Interviewer: What surface of the target does the nanobody cover?

Designer: The target is a bacterial MIP18 family-like domain-containing protein, and the binder covers an exposed strand, the helices beside it and neighbouring loops. All structures and outcomes here are computed predictions, with no assay behind them.

Interviewer: The target sequence is MDTVIRNKLAAVLDRVKDPENGMPVSEMGLVAGIKYKDAAHLFEIYFYPAEGAKACCVLLQMNAYSTMEKLIKEEMGKEFPYDKVIFKTA

The starting nanobody, numbered sequentially rather than by an antibody scheme, is QVQLQESGGGLVQAGGSLRLSCAASGNIFLIAVLGWYRQAPGKEREFVAAISFSGRANYADSVKGRFTISRDNAKNTVYLQMNSLKPEDTAVYYCASGYEYYWGQGTQVTVSS

Predicted complex (target, then binder):
């Protein structure tokens, strides 16, 4: 993955934060990885499965997935306005 | 599927140093929190260190000042530099992604007195 794209992704993951506790997505352990499909102009963002989530933040993690997806998608659209974003389970 | 492979373990004298590596494989740009855990014989697996994609690190109190976690995002690789090793650091060291979601197979570290 290109260095410019990696830096933009890092910036997105640092500034998207859990609205309850302010923790950046980059520190939450929520996102496993990202694949980019060049031909489709598509980012696939992979989350860890909800099962096995760490107990300290279970309620937030269970309720926050759709919220975090929305926030990540919004910030990705600012950095990558011509690419699509979908979410998958790792 | 993410697969984690540790390397760099071995036998070292007390006061010595080792550097562990953990490489992730798969067709994925790995952006998870990566970490190291360890398990000594007859004990529960315990947290050692973790590092976020942006480079923020956290350590167990027992290793602060002696161990340093780092990562190379281009290589999907996390490192643990272990200095001032003690016999109490003897354990199998496991690489983990997403804190405790996925585990490597482990690498043995043995610190002799």
């Amino acid at each position: 993955m290109d260095t410019v794209i990696r830096n933009k992704l890092a910036a997105v993951l640092d500034r998207v934060k859990d609205p309850e506790n302010g923790m950046p997505v980059s520190e939450m352990g929520l996102v496993a990885g990202i694949k980019y499909k060049d031909a489709a102009h598509l980012f696939e963002i992979y989350f860890y499965p909800a099962e096995g989530a760490k107990a300290c933040c279970v309620l937030l993690q269970m309720n926050a997935y759709s919220t975090m997806e929305k926030l990540i998608k919004e910030e990705m659209g600012k950095e990558f306005p011509y690419d699509k974003v979908i979410f998958k389970t790792a | 599927q993410v697969q984690l492979q540790e390397s760099g373990g071995g036998l070292v004298q007390a006061g010595g140093s080792l550097r562990l590596s953990c490489a992730a494989s798969g067709n994925i740009f790995l952006i998870a929190v990566l970490g190291w855990y360890r398990q000594a014989p007859g004990k529960e697996r315990e947290f050692v260190a973790a590092i976020s994609f942006s480079g923020r690190a956290n350590y167990a109190d027992s290793v602060k000042g002696r161990f340093t976690i780092s990562r190379d995002n281009a290589k999907n690789t996390v490192y643990l530099q272990m200095n001032s090793l003690k016999p109490e650091d003897t354990a199998v060291y496991y690489c983990a992604s997403g804190y405790e979601y996925y585990w490597g197979q482990g690498t043995q570290v043995t610190v002799s007195s």

The opening step substitutes Y99I and Y101I in CDR3. Y99 hydrogen-bonds to the backbone of target E27, and Y101 lies against target Y48, P49, G52 and A53. Is the variant a predicted improvement?

Designer: No, it's a step backward, with no reliable pose. Isoleucine has neither ring nor hydroxyl, so either loss could matter. The starting design remains the incumbent, our best so far.

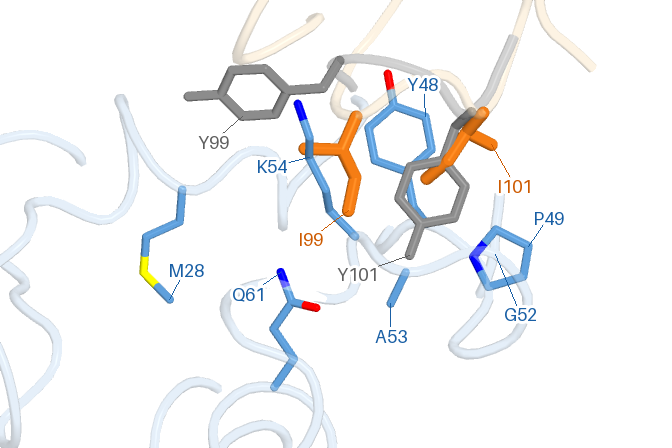
Y99I and Y101I overlaid on the earlier pose near target Y48, P49 and A53, with old side chains gray, new ones orange and target residues blue. In every panel, a dashed line is a polar contact in that particular model; the discussion ignores those that don't recur across predictions.

Interviewer: Take F29D and L30I in CDR1. F29 touches target M1, R6 and L9, while L30 grazes target A32 and G33. How does the modelled variant fare?

Designer: It fares better and becomes the incumbent. D29 keeps the backbone pairing with target I34 and adds a hydrogen bond to the backbone of M1, while I30 still only grazes. That polar contact may help, though the substitutions aren't tested separately.

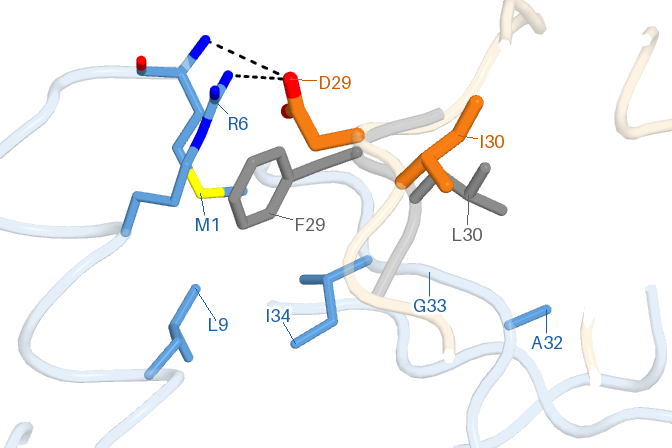
F29D and L30I near target M1, R6, L9 and I34.

Interviewer: Binder I28 rests on target A32, G33 and Y46, and Y99 bonds to the E27 backbone. Would I28T with Y99F change predicted binding?

Designer: Yes, it weakens. T28 still reaches the strand, but F99 lacks the hydroxyl for that bond, and binder I31 loses contact with target L13, V31 and G33. A missing bond and looser packing could both contribute.

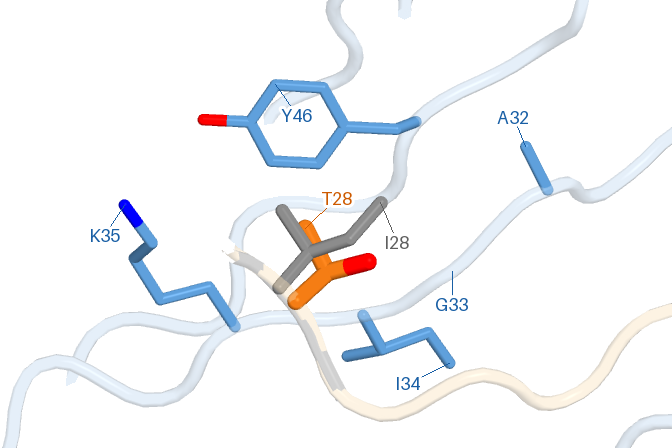
I28T beside target G33, I34 and Y46.

Interviewer: Binder I30 skims the strand, and S54 in CDR2 hydrogen-bonds to target D14. Is I30T with S54T predicted to be better, worse or the same?

Designer: Much worse, and the binder can't be placed confidently. Threonine retains a hydroxyl at 54 and I30 had little contact to lose, so the contacts don't explain it.

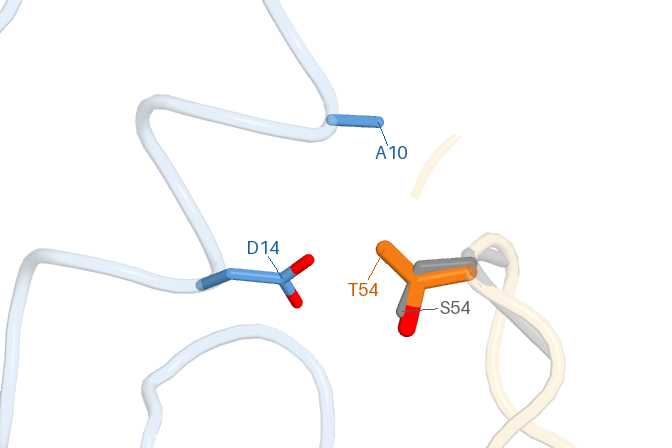
S54T overlaid on the earlier pose near target A10 and D14.

Interviewer: Binder A32 pairs backbones with target A32 and touches Y48, while Y101 covers target Y48, P49 and A53. Do A32D and Y101R improve the prediction?

Designer: No, it's a large step backward, without a trustworthy pose. Both put charge against mostly nonpolar surface, where shedding water is probably costly.

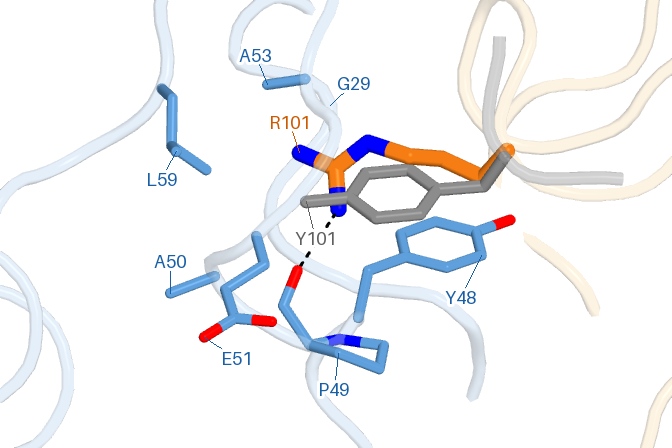
Y101R near target Y48, P49 and A53.

Interviewer: Binder R56 forms a salt bridge with target E27, and the backbone of G98 bonds to target Y48. How do R56H and G98R fare in the model?

Designer: Far worse, with no convincing placement. Histidine is shorter and mostly neutral, so it probably gives up the bridge, and arginine may not fit where glycine sits.

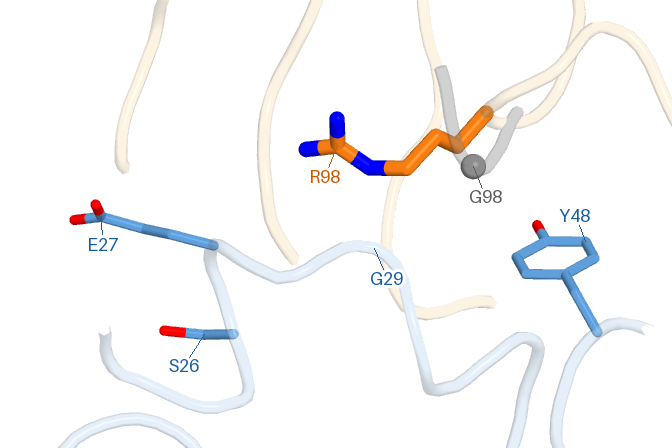
G98R near target E27, G29 and Y48.

Interviewer: Binder D29 bonds to target M1 and I34, and F53 leans on R6 and A10 in the target's first helix. Would D29L with F53D bind any differently?

Designer: Yes, far more weakly by prediction, and the pose is uncertain. Leucine can't make side-chain hydrogen bonds and aspartate can't cover the helix as a ring does. Either might be responsible.

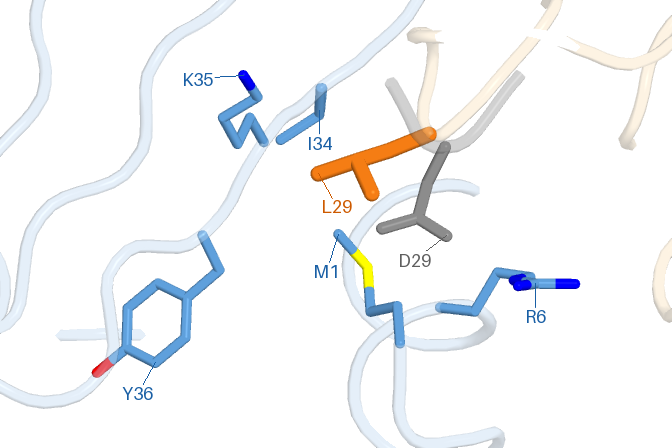
D29L overlaid on the earlier pose near target M1, R6 and I34.

Interviewer: Binder I31 touches target L13, V31, G33 and I34 and pairs backbones with target A32. Y101 still sits on Y48 and P49. Is I31P with Y101V computed as better, worse or the same?

Designer: Much worse, with no dependable pose. Proline has no backbone NH, which could disrupt the pairing, and valine offers far less surface than tyrosine.

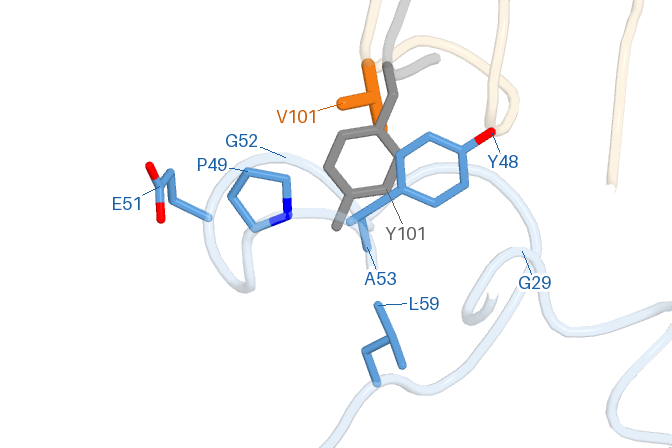
Y101V near target Y48, P49 and G52.

Interviewer: Consider I28F and A32V. Binder I28 lies on target A32, G33 and Y46, and binder A32 touches target A32 and Y48. Is that a predicted improvement?

Designer: Yes, and it's the new incumbent. F28 keeps the same partners, while V32 retains the backbone pairing and reaches target L13, S26 and V31. The loop resettles: binder I31 gives up L13, V31 and G33, and D29 gains target K35 and Y36. Valine seems to take over the nonpolar patch, though the ring may contribute too.

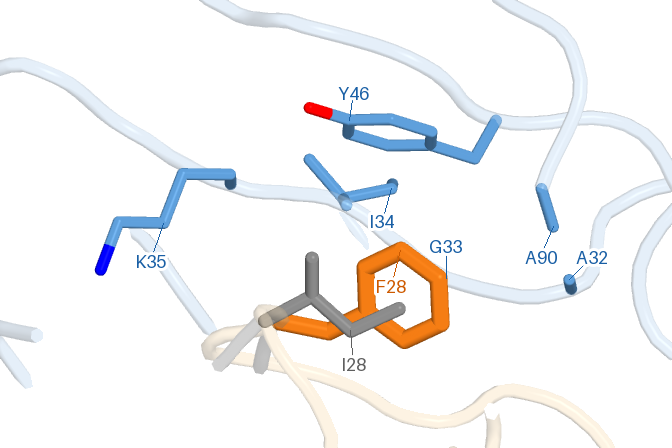
I28F beside target A32, G33 and Y46.

Interviewer: Binder I30 now touches target M1 and L9 and pairs backbones with I34, while Y102 rests on target Y48. How do I30P and Y102F fare computationally?

Designer: Far worse. The binder shifts, neither new residue holds a steady contact, and D29 loses target K35 and Y36. Proline plausibly breaks the strand pairing, but the missing hydroxyl at 102 can't be excluded.

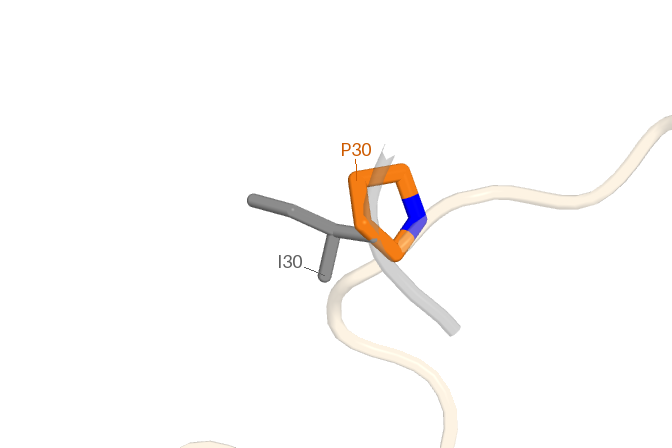
I30P with the old binder overlaid on the new pose, and no target residue close enough to draw.

Interviewer: Binder V33 touches target E27, and E100 only brushes target K54. Would V33I with E100G alter predicted binding?

Designer: Yes, it strengthens, so both carry forward. I33 reaches target S26 as well as E27, and G100 remains marginal. The extra carbon may fill space or glycine may relax CDR3. Apparently the charge at 100 is dispensable.

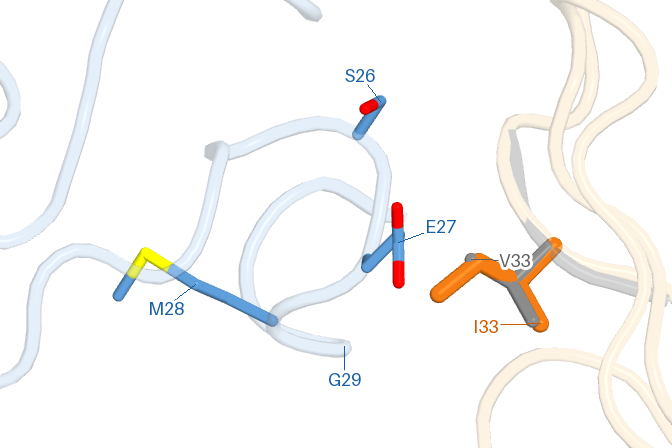
V33I beside target S26 and E27.

Interviewer: Binder V32 nestles among target L13, S26, V31 and A32, and F53 meets R6 and A10. Is V32R with F53W expected to be better, worse or the same?

Designer: Much worse, with no credible pose. Arginine probably brings too much length and charge to that small patch, and tryptophan may crowd the helix.

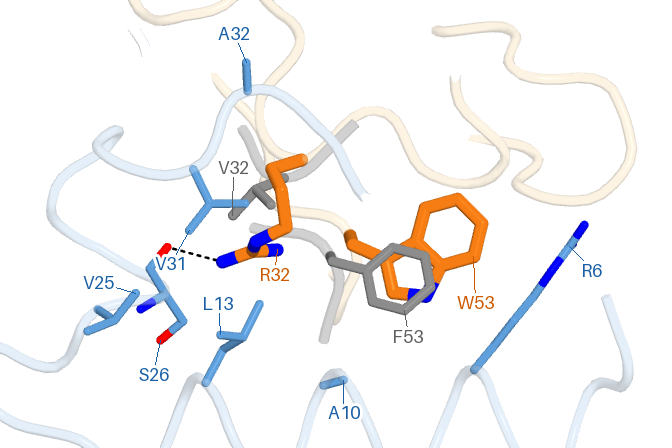
V32R and F53W near target R6, A10, L13 and V31.

Interviewer: Binder G98 and Y102 both meet target Y48, by backbone bond and by packing respectively. Are G98A and Y102R a modelled improvement?

Designer: No, a step backward. A98 touches Y48 but loses the bond, R102 finds no stable partner, and Y101 loses its bond to target P49. CDR3 seems to sit less snugly.

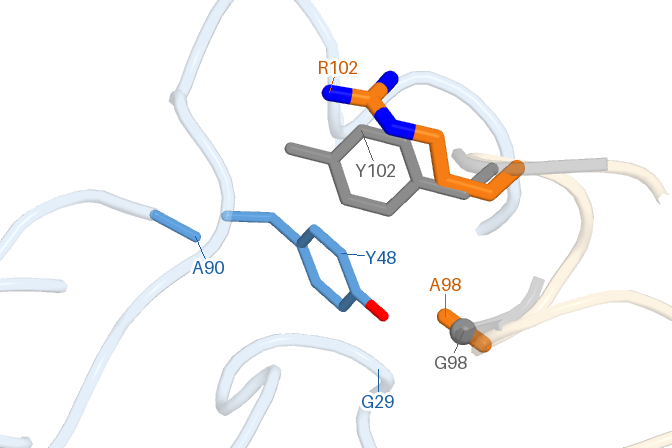
G98A and Y102R near target G29, Y48 and A90.

Interviewer: Binder D29 has a salt bridge to target K35 and a bond to the Y36 backbone, and V32 contacts the L13 patch. How does D29L with V32I fare in prediction?

Designer: It fares worse. L29 keeps the I34 pairing but turns toward target D2, R6 and L9, abandoning K35 and Y36, while I32 loses L13. The new packing evidently doesn't repay those losses.

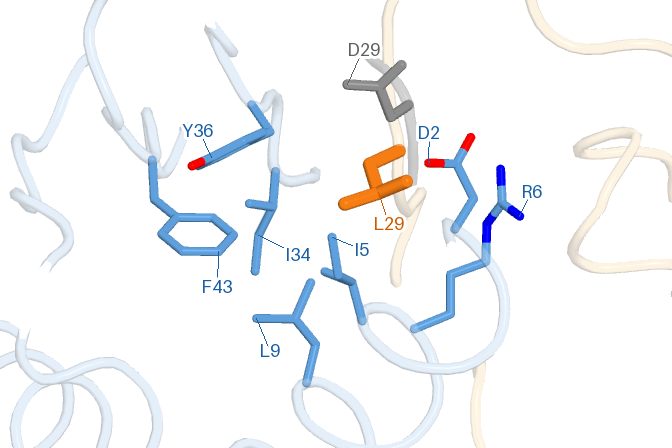
D29L near target D2, R6, L9 and I34.

Interviewer: Binder S54 hydrogen-bonds to target D14, and S97 to target Y48. Would S54V with S97A make a computed difference?

Designer: Yes, binding is predicted to be stronger, giving a new incumbent. V54 fits against target A10 and S26, and A97 hardly meets Y48. Binder R56 gains a salt bridge to D14 and S52 a bond to E27, although I33 loses S26. Added packing and rearranged polar contacts likely outweigh the lost hydroxyls.

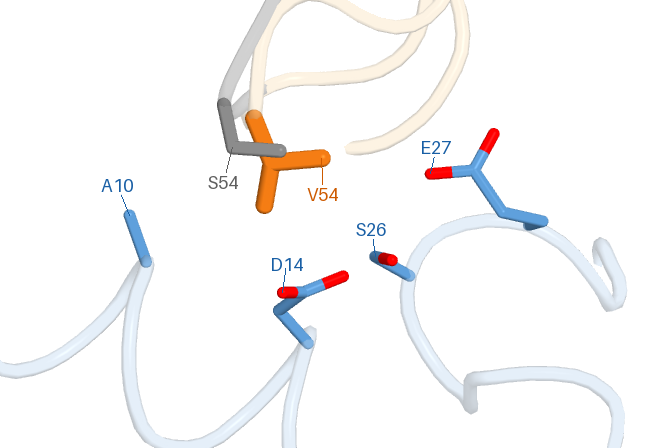
S54V near target A10, D14, S26 and E27.

Interviewer: Binder G98 bonds to target Y48, and Y101 touches Y48 and K54 while bonding to the backbones of G52 and A53. Is G98N with Y101F predicted to be better, worse or the same?

Designer: Worse. N98 keeps the Y48 bond and adds one to target A32, but binder V32 loses its packing there. F101 touches only Y48 and P49, with no hydrogen bonds. Crowding at 98 and the absent hydroxyl are both plausible causes.

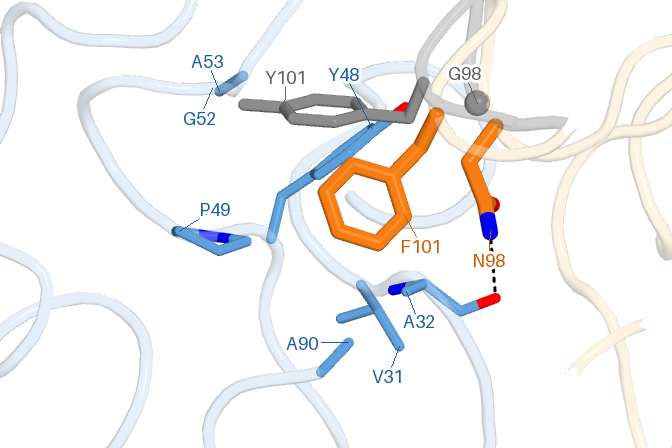
G98N and Y101F near target A32, Y48, P49 and G52.

Interviewer: Which design comes out best overall?

Designer: The one carrying I28F, F29D, L30I, A32V, V33I, S54V, S97A and E100G. It is predicted to bind far better than the start, with a confidently modelled interface.

Its sequence is QVQLQESGGGLVQAGGSLRLSCAASGNFDIIVILGWYRQAPGKEREFVAAISFVGRANYADSVKGRFTISRDNAKNTVYLQMNSLKPEDTAVYYCAAGYGYYWGQGTQVTVSS

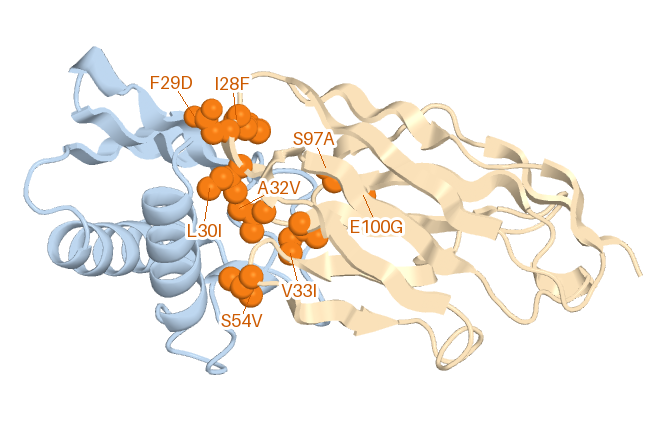
The whole final complex, with the target pale blue, the binder pale orange and side chains that differ from the start as orange spheres.

Interviewer: What does this target want from a binder?

Designer: Every substitution comes in a pair, so individual preferences are inferences. The predictions favor a CDR1 that pairs backbones with target A32 and I34, with a ring at 28 over Y46, aspartate at 29 for K35, isoleucine at 30 against M1 and L9, valine at 32 for the L13 patch and isoleucine at 33 beside E27.

In CDR2 they favor phenylalanine at 53 and valine at 54 against the first helix, with serine at 52 bonding to target E27 and arginine at 56 bridging D14 and E27. In CDR3 they favor glycine at 98, and tyrosines at 99 for the E27 backbone and at 101 and 102 around target Y48. Small residues suffice at 97 and 100.

They disfavor proline at binder 30 or 31, charge at 32, any side chain tried at 98, and replacing those tyrosines.